# Tuning a minibinder against a Mesorhizobium invasion protein

The starting design is a helical minibinder of 92 residues that lies across the strands of an invasion protein from an unclassified Mesorhizobium.

Target sequence: MAGRRFRSATFFTALLLAGGTGAFAQQEPSAEKSGWRLNCAADGKCELGFTQINSGQLVTRLLIYKVGKKIVVEYLVPLGVNLQKGILLQIDGKPAFPTQSLYCEAPGCVGFAPLSPDLLAQLKRGAQLKLAFSPHAGSTFYAFDYPLDGFSAQYAAFLSGVVPAEKPQADAGKGPGKPAESN

Starting design: MLTYEDLSDGGPGGALYIAANVVEEYPDDPEAARDALRARFPVFFDPDDTPDDILDFLEDLAEAYRRRTGERSPEARSKARSLLDAVRRRLQ

Helix 4 supplies much of the contact. Its F57, L61 and A64 cover target V67, V72, F112 and Y65, flanked by salt bridges. The loop before it reaches target K70, Q100 and P114, while helix 2 rests against target L102 and Y103. All structures and outcomes here are computed, and none has been confirmed by experiment.

## D49N, D60E and Y65F

Binder D49 forms a salt bridge with target K70, and binder D60 touches target V67 and hydrogen-bonds to the G68 backbone. Binder Y65 lies against target Y103 and E105, hydrogen-bonding to the latter.

Predicted affinity falls sharply, and the candidate cannot be placed with confidence. Losing a charge, lengthening an acid or removing a hydroxyl could each disrupt a polar contact, but their effects cannot be separated.

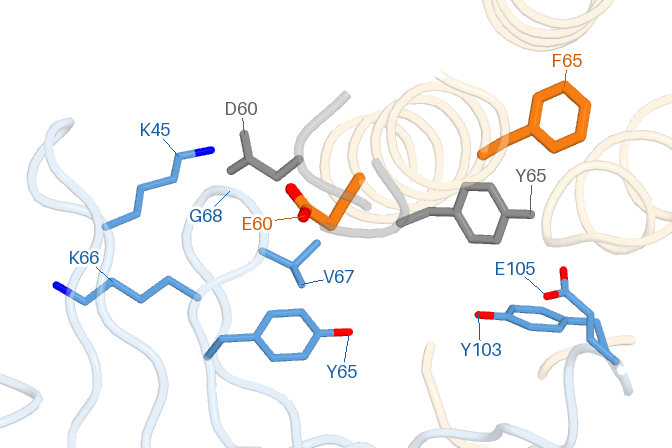
Binder changes D60E and Y65F, with old side chains gray, new ones orange, and target K45, Y65, K66, V67, G68, Y103 and E105 blue. These views use one predicted model apiece and draw its polar contacts as dashes; only those that persist from model to model count as bonds in the text.

## F45D and R68V

Binder F45 only grazes target K70. Binder R68 pairs with target E47 and E74 and rests on L63, near the like charge of R61.

The modelled interaction gets much weaker, leaving no reliable pose. Valine cannot replace arginine's salt bridges, which is a plausible cause, although the new loop aspartate may contribute.

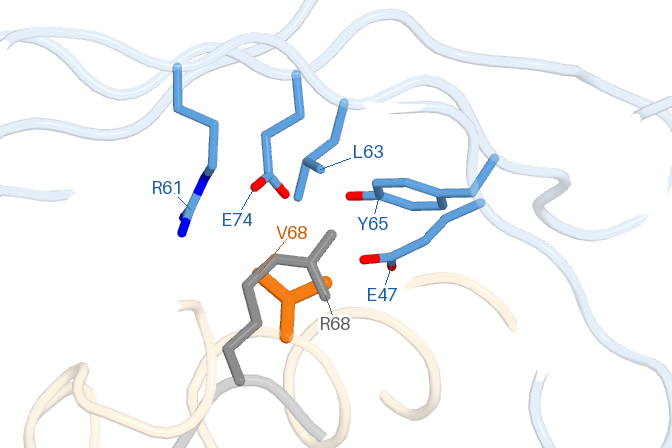
Binder R68V with target E47, R61, L63, Y65 and E74.

## Y4L and A64M

Binder Y4, in helix 1, has no consistent partner, while A64, in helix 4, sits against target Y65.

This candidate outperforms the start in silico and becomes the current lead. M64 keeps the tyrosine contact, and L4 brushes target E105. Helix 2 trades contacts: binder G10 and I18 now engage target Y103 and L102 in place of binder P12 and A15. Methionine may cover the aromatic ring better, or leucine may let the helices settle differently.

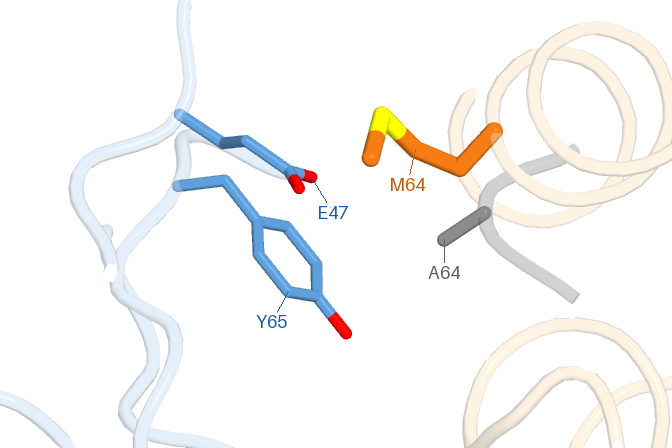
Binder A64M beside target E47 and Y65.

## G14V and E63K

In helix 2, G14 skims target Y103. In helix 4, E63 lies near another acid, target D43.

Predicted binding is reduced relative to the current lead. V14 gains packing with target L102 and Y103, and K63 removes the like-charge pairing without finding a partner. Both look helpful, so the contacts do not explain the result.

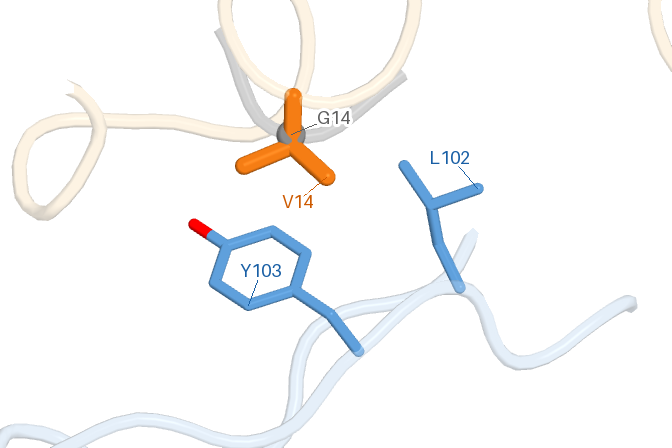
Binder G14V beside target L102 and Y103.

## L7K and D60Y

Binder L7, in helix 1, meets target Y103 through packing and a backbone hydrogen bond. In the current lead, D60 forms a salt bridge with target K45 besides contacting V67 and G68.

The pair is predicted to diminish binding greatly, and no dependable pose emerges. Tyrosine probably fits poorly where a small acid meets a lysine and a backbone, while K7 may bring charge into a packed spot.

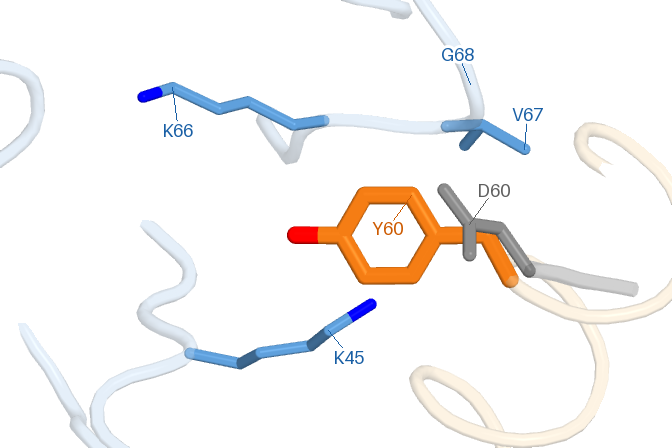
Binder D60Y, with the variant laid onto the earlier design's pose, near target K45, K66, V67 and G68.

## L7A and V43T

Binder L7 leans on target Y103, and loop residue V43 lies against target Q100 and P114.

Predicted affinity falls. A7 retains both the packing and the backbone hydrogen bond, whereas T43 keeps only target P114. Threonine resembles valine in shape, but its hydroxyl may be costly to bury; alanine's smaller surface could also matter.

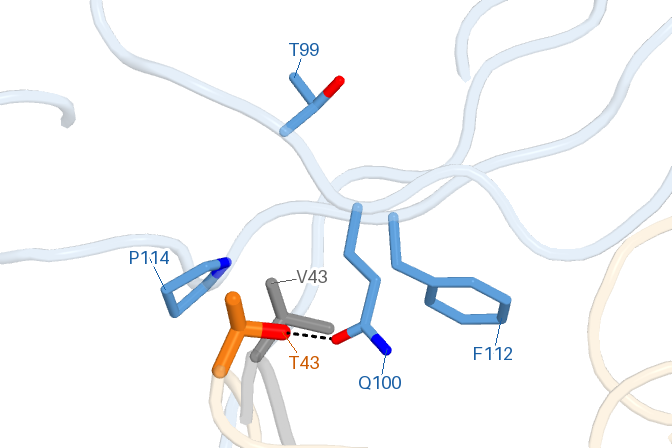
Binder V43T with target T99, Q100, F112 and P114.

## I18V

Binder I18 reaches from helix 2 to target L102.

With this single change, the modelled interaction gets weaker. V18 has no lasting contact, the pose shifts, and binder G10 loses its backbone hydrogen bond to target Y103. Isoleucine's extra carbon apparently provides the reach that seats this helix.

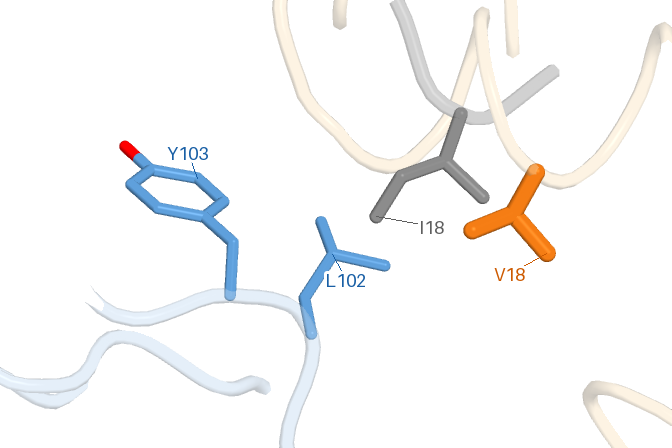
Binder I18V near target L102 and Y103.

## F41A and D46E

In the binder's loop, F41 rests on target L102 and D46 pairs with target K70.

The candidate underperforms by a wide margin in silico. A41 loses contact, E46 only grazes the lysine, and the binder shifts, also parting I18 from target L102. Lost hydrophobic cover and a disrupted salt bridge are both plausible causes.

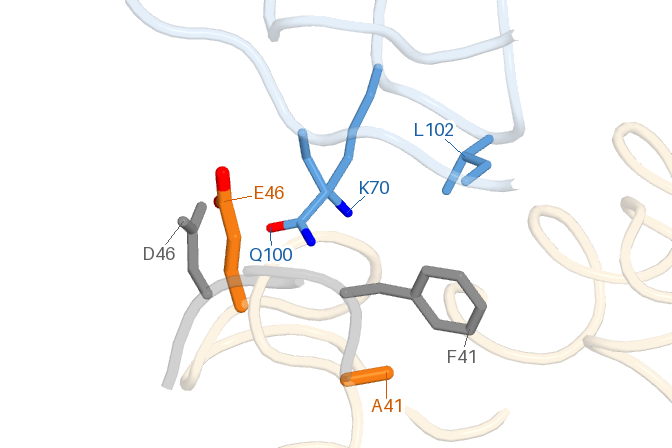
Binder F41A and D46E with target K70, Q100 and L102.

## E5A, R40Q and F41N

Binder E5 has no regular partner. R40, in helix 3, makes a backbone hydrogen bond to target Q100, and binder F41 covers target L102.

Predicted binding is reduced. In a shifted pose, A5 remains unengaged, Q40 merely brushes target Q100, and N41 hydrogen-bonds to that glutamine. A polar bond may be a poor substitute for aromatic packing, though neither replacement of F41 is tested alone.

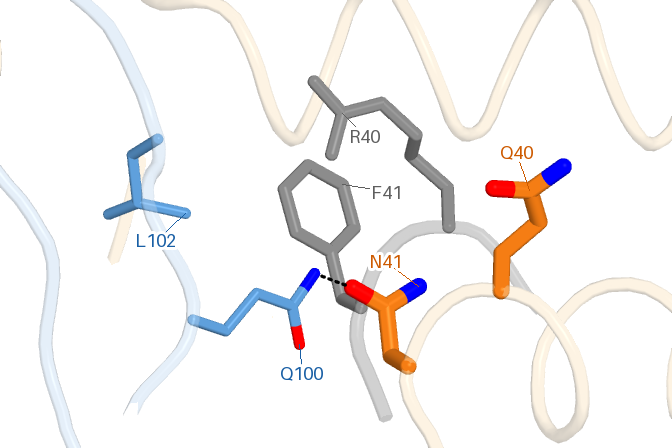
Binder F41N and R40Q with target Q100 and L102.

## L4I, P12A and D56L

These binder residues make only glancing contacts: L4 with target E105, P12 with target Y65, E74 and F112, and D56 with target G68.

Together, the changes are predicted to diminish binding. I4 loses contact, A12 skims target E74, and L56 settles on target G68. Binder F44 also loses its backbone hydrogen bond to target K70. The losses may outweigh the new packing, but no single cause stands out.

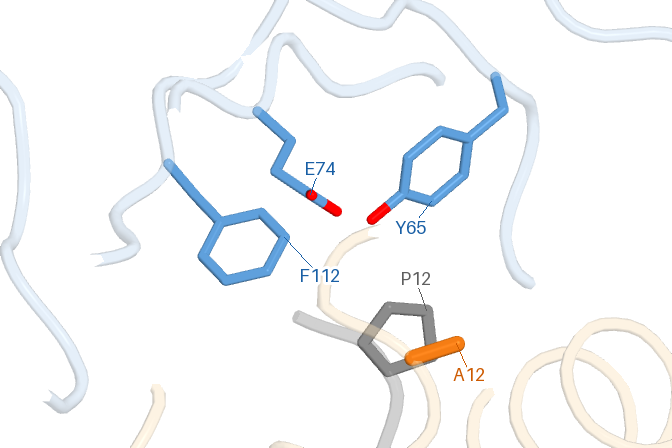
Binder P12A near target Y65, E74 and F112.

## P42K and R68Q

Binder P42 sits against target Q100, while binder R68 bridges to target E47 and E74.

Predicted affinity falls steeply, and the binder's placement becomes uncertain. Glutamine, like valine earlier, lacks the charge to match those acids. Both failures suggest that arginine matters, although replacing proline may also loosen the loop.

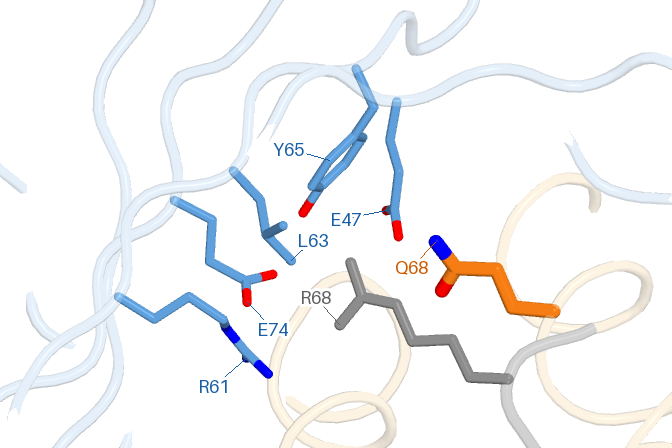
Binder R68Q with target E47, R61, L63, Y65 and E74.

## F57A

Binder F57, in helix 4, lies on target V67.

Predicted binding is improved, and F57A joins Y4L and A64M in the current lead. Alanine still touches V67, while the loop's contacts rearrange. Binder V43 leaves target Q100 and gains V72 and A113, and binder P42 takes over from F44 in making a backbone hydrogen bond to target K70. The bulky ring may have been keeping the loop from a better fit.

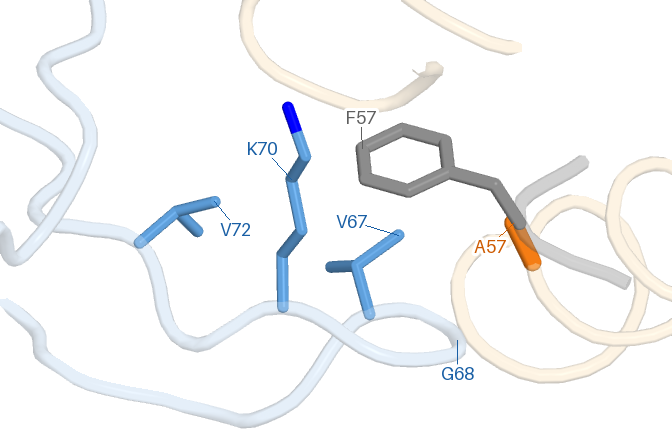
Binder F57A with target V67, G68, K70 and V72.

## N21D and D56E

Binder N21, in helix 2, makes no sustained contact, and binder D56 just reaches target G68.

Predicted binding is essentially unchanged, so neither change is kept. D21 stays unengaged, and E56 packs against G68. Extra contact with this target loop seems to offer little, consistent with the earlier leucine.

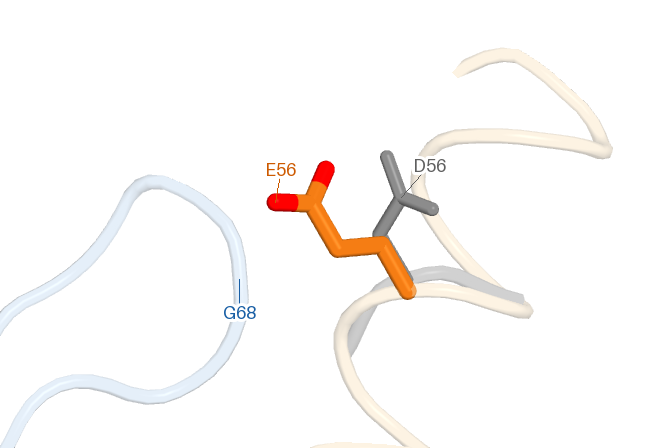
Binder D56E beside target G68.

## P12A, A19M and M64E

In helix 2, P12 lightly touches target Y65 and E74, and A19 has no stable contact. Binder M64 lies against target E47 and Y65.

The modelled interaction gets stronger, and all three changes enter the current lead. A12 remains a glancing contact and M19 finds no partner. E64 keeps methionine's packing despite bringing a like charge near target E47, and binder R68 loses its bridge to target E74.

The gain may come from helix 1, where L4 now packs against target Y103 and E105, and binder S8 replaces G10 as the backbone hydrogen-bond partner of Y103. No single change can take the credit, and P12A also appears in an earlier losing candidate.

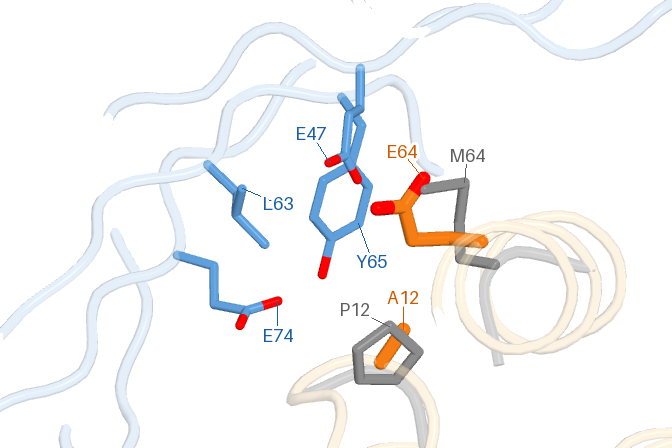
Binder M64E and P12A with target E47, L63, Y65 and E74.

## L61Y

Binder L61, midway along helix 4, touches target V67.

This change alone is predicted to diminish binding severely. Y61 keeps that contact and adds target F112, but binder L4 loses its packing and S8 its hydrogen bond to target Y103. The larger ring probably wedges the interface, gaining local contact at the expense of helix 1.

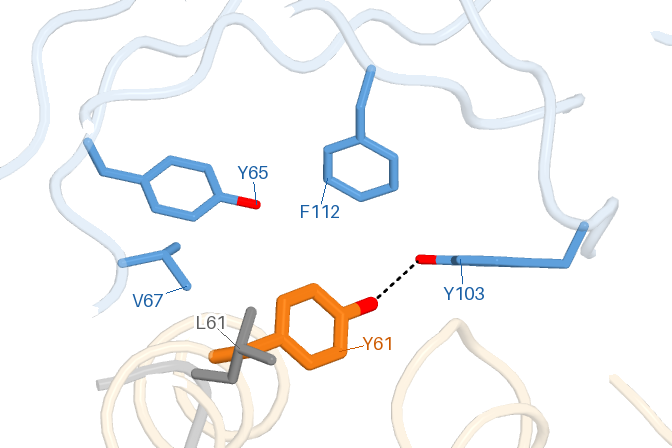
Binder L61Y among target Y65, V67, Y103 and F112.

## R67N

Binder R67, late in helix 4, hydrogen-bonds to the backbone of target K45.

Predicted affinity holds about level, and the current lead keeps arginine. N67 rests on target A41 and hydrogen-bonds to target D43, so one polar contact apparently compensates for another.

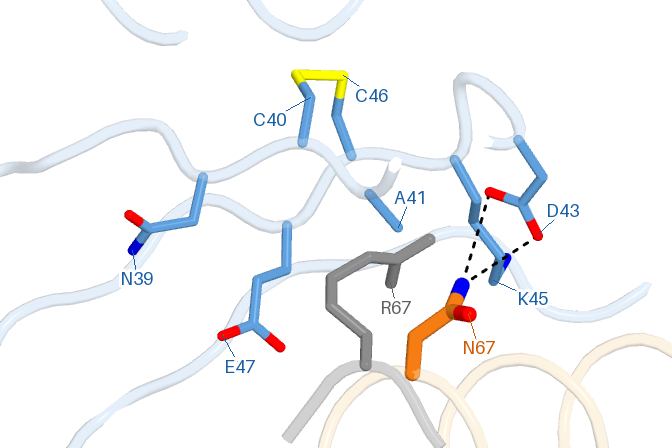
Binder R67N with nearby target residues, including A41, D43 and K45.

## S8A, D46T and A57L

Binder S8 lies against target Y103 and E105, with a backbone hydrogen bond to the tyrosine. Binder D46 pairs with target K70, and binder A57 touches target V67.

In silico, the candidate greatly underperforms the current lead. A8 and T46 lose their contacts, while L57 still meets V67. Binder L4's packing and P42's hydrogen bond also disappear. Helix 1 and the loop seem to loosen together, and renewed bulk at position 57 may contribute.

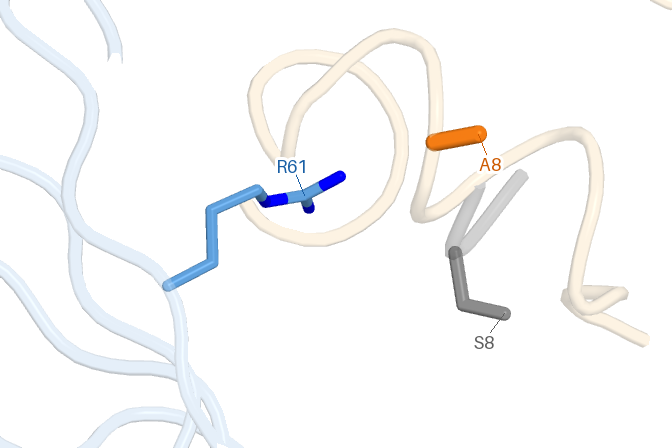
Binder S8A, with the old binder laid onto the new pose, and target R61.

## The final design

The best design overall is the candidate that adds P12A, A19M and M64E. Relative to the start it carries Y4L, P12A, A19M, F57A and A64E. Its predicted binding is greatly improved, and its interface is modelled with confidence.

Final sequence: MLTLEDLSDGGAGGALYIMANVVEEYPDDPEAARDALRARFPVFFDPDDTPDDILDALEDLAEEYRRRTGERSPEARSKARSLLDAVRRRLQ

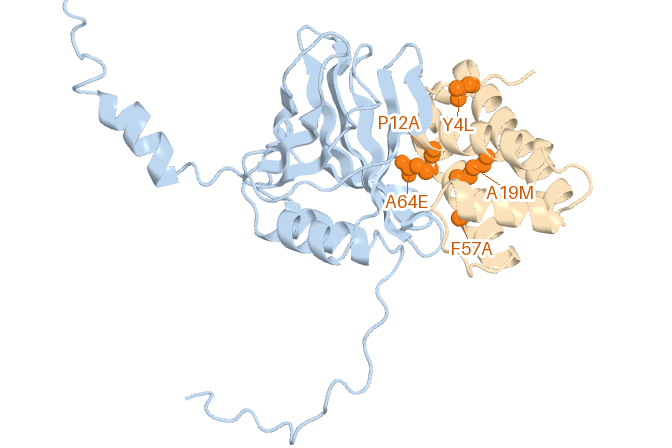
The final complex, with the target pale blue, the binder pale orange and side chains that differ from the start as orange spheres.

## What this target wants from a binder

The predictions favor hydrophobic side chains of suitable size over the target's strands. Binder I18 and F41 cover target L102, binder V43 meets target F112, A113 and P114, and binder F44 lies on target V67, V72 and F112. Facing target V67, alanine is preferred to phenylalanine at binder position 57, and leucine to tyrosine at 61. In helix 1, L4 and S8 hold target Y103 and E105.

Around this core, the predictions favor short acids at binder positions 46, 49, 53 and 60, facing target K45, K66, K69 and K70, and arginine at binder position 68, facing target E47. These preferences rest on modelled contacts and combined changes, so they are less certain than those at 18, 57 and 61. Binder positions 21, 56 and 67 tolerate the polar replacements tried, and 64 accommodates a long side chain, either methionine or glutamate.

The predictions argue against shortening I18, placing aromatic rings at 57 or 61, making F41 or V43 small or polar, and removing the charges at 46, 60 or 68. A new local contact is also a poor trade when it appears to pull helix 1 or the loop off the target.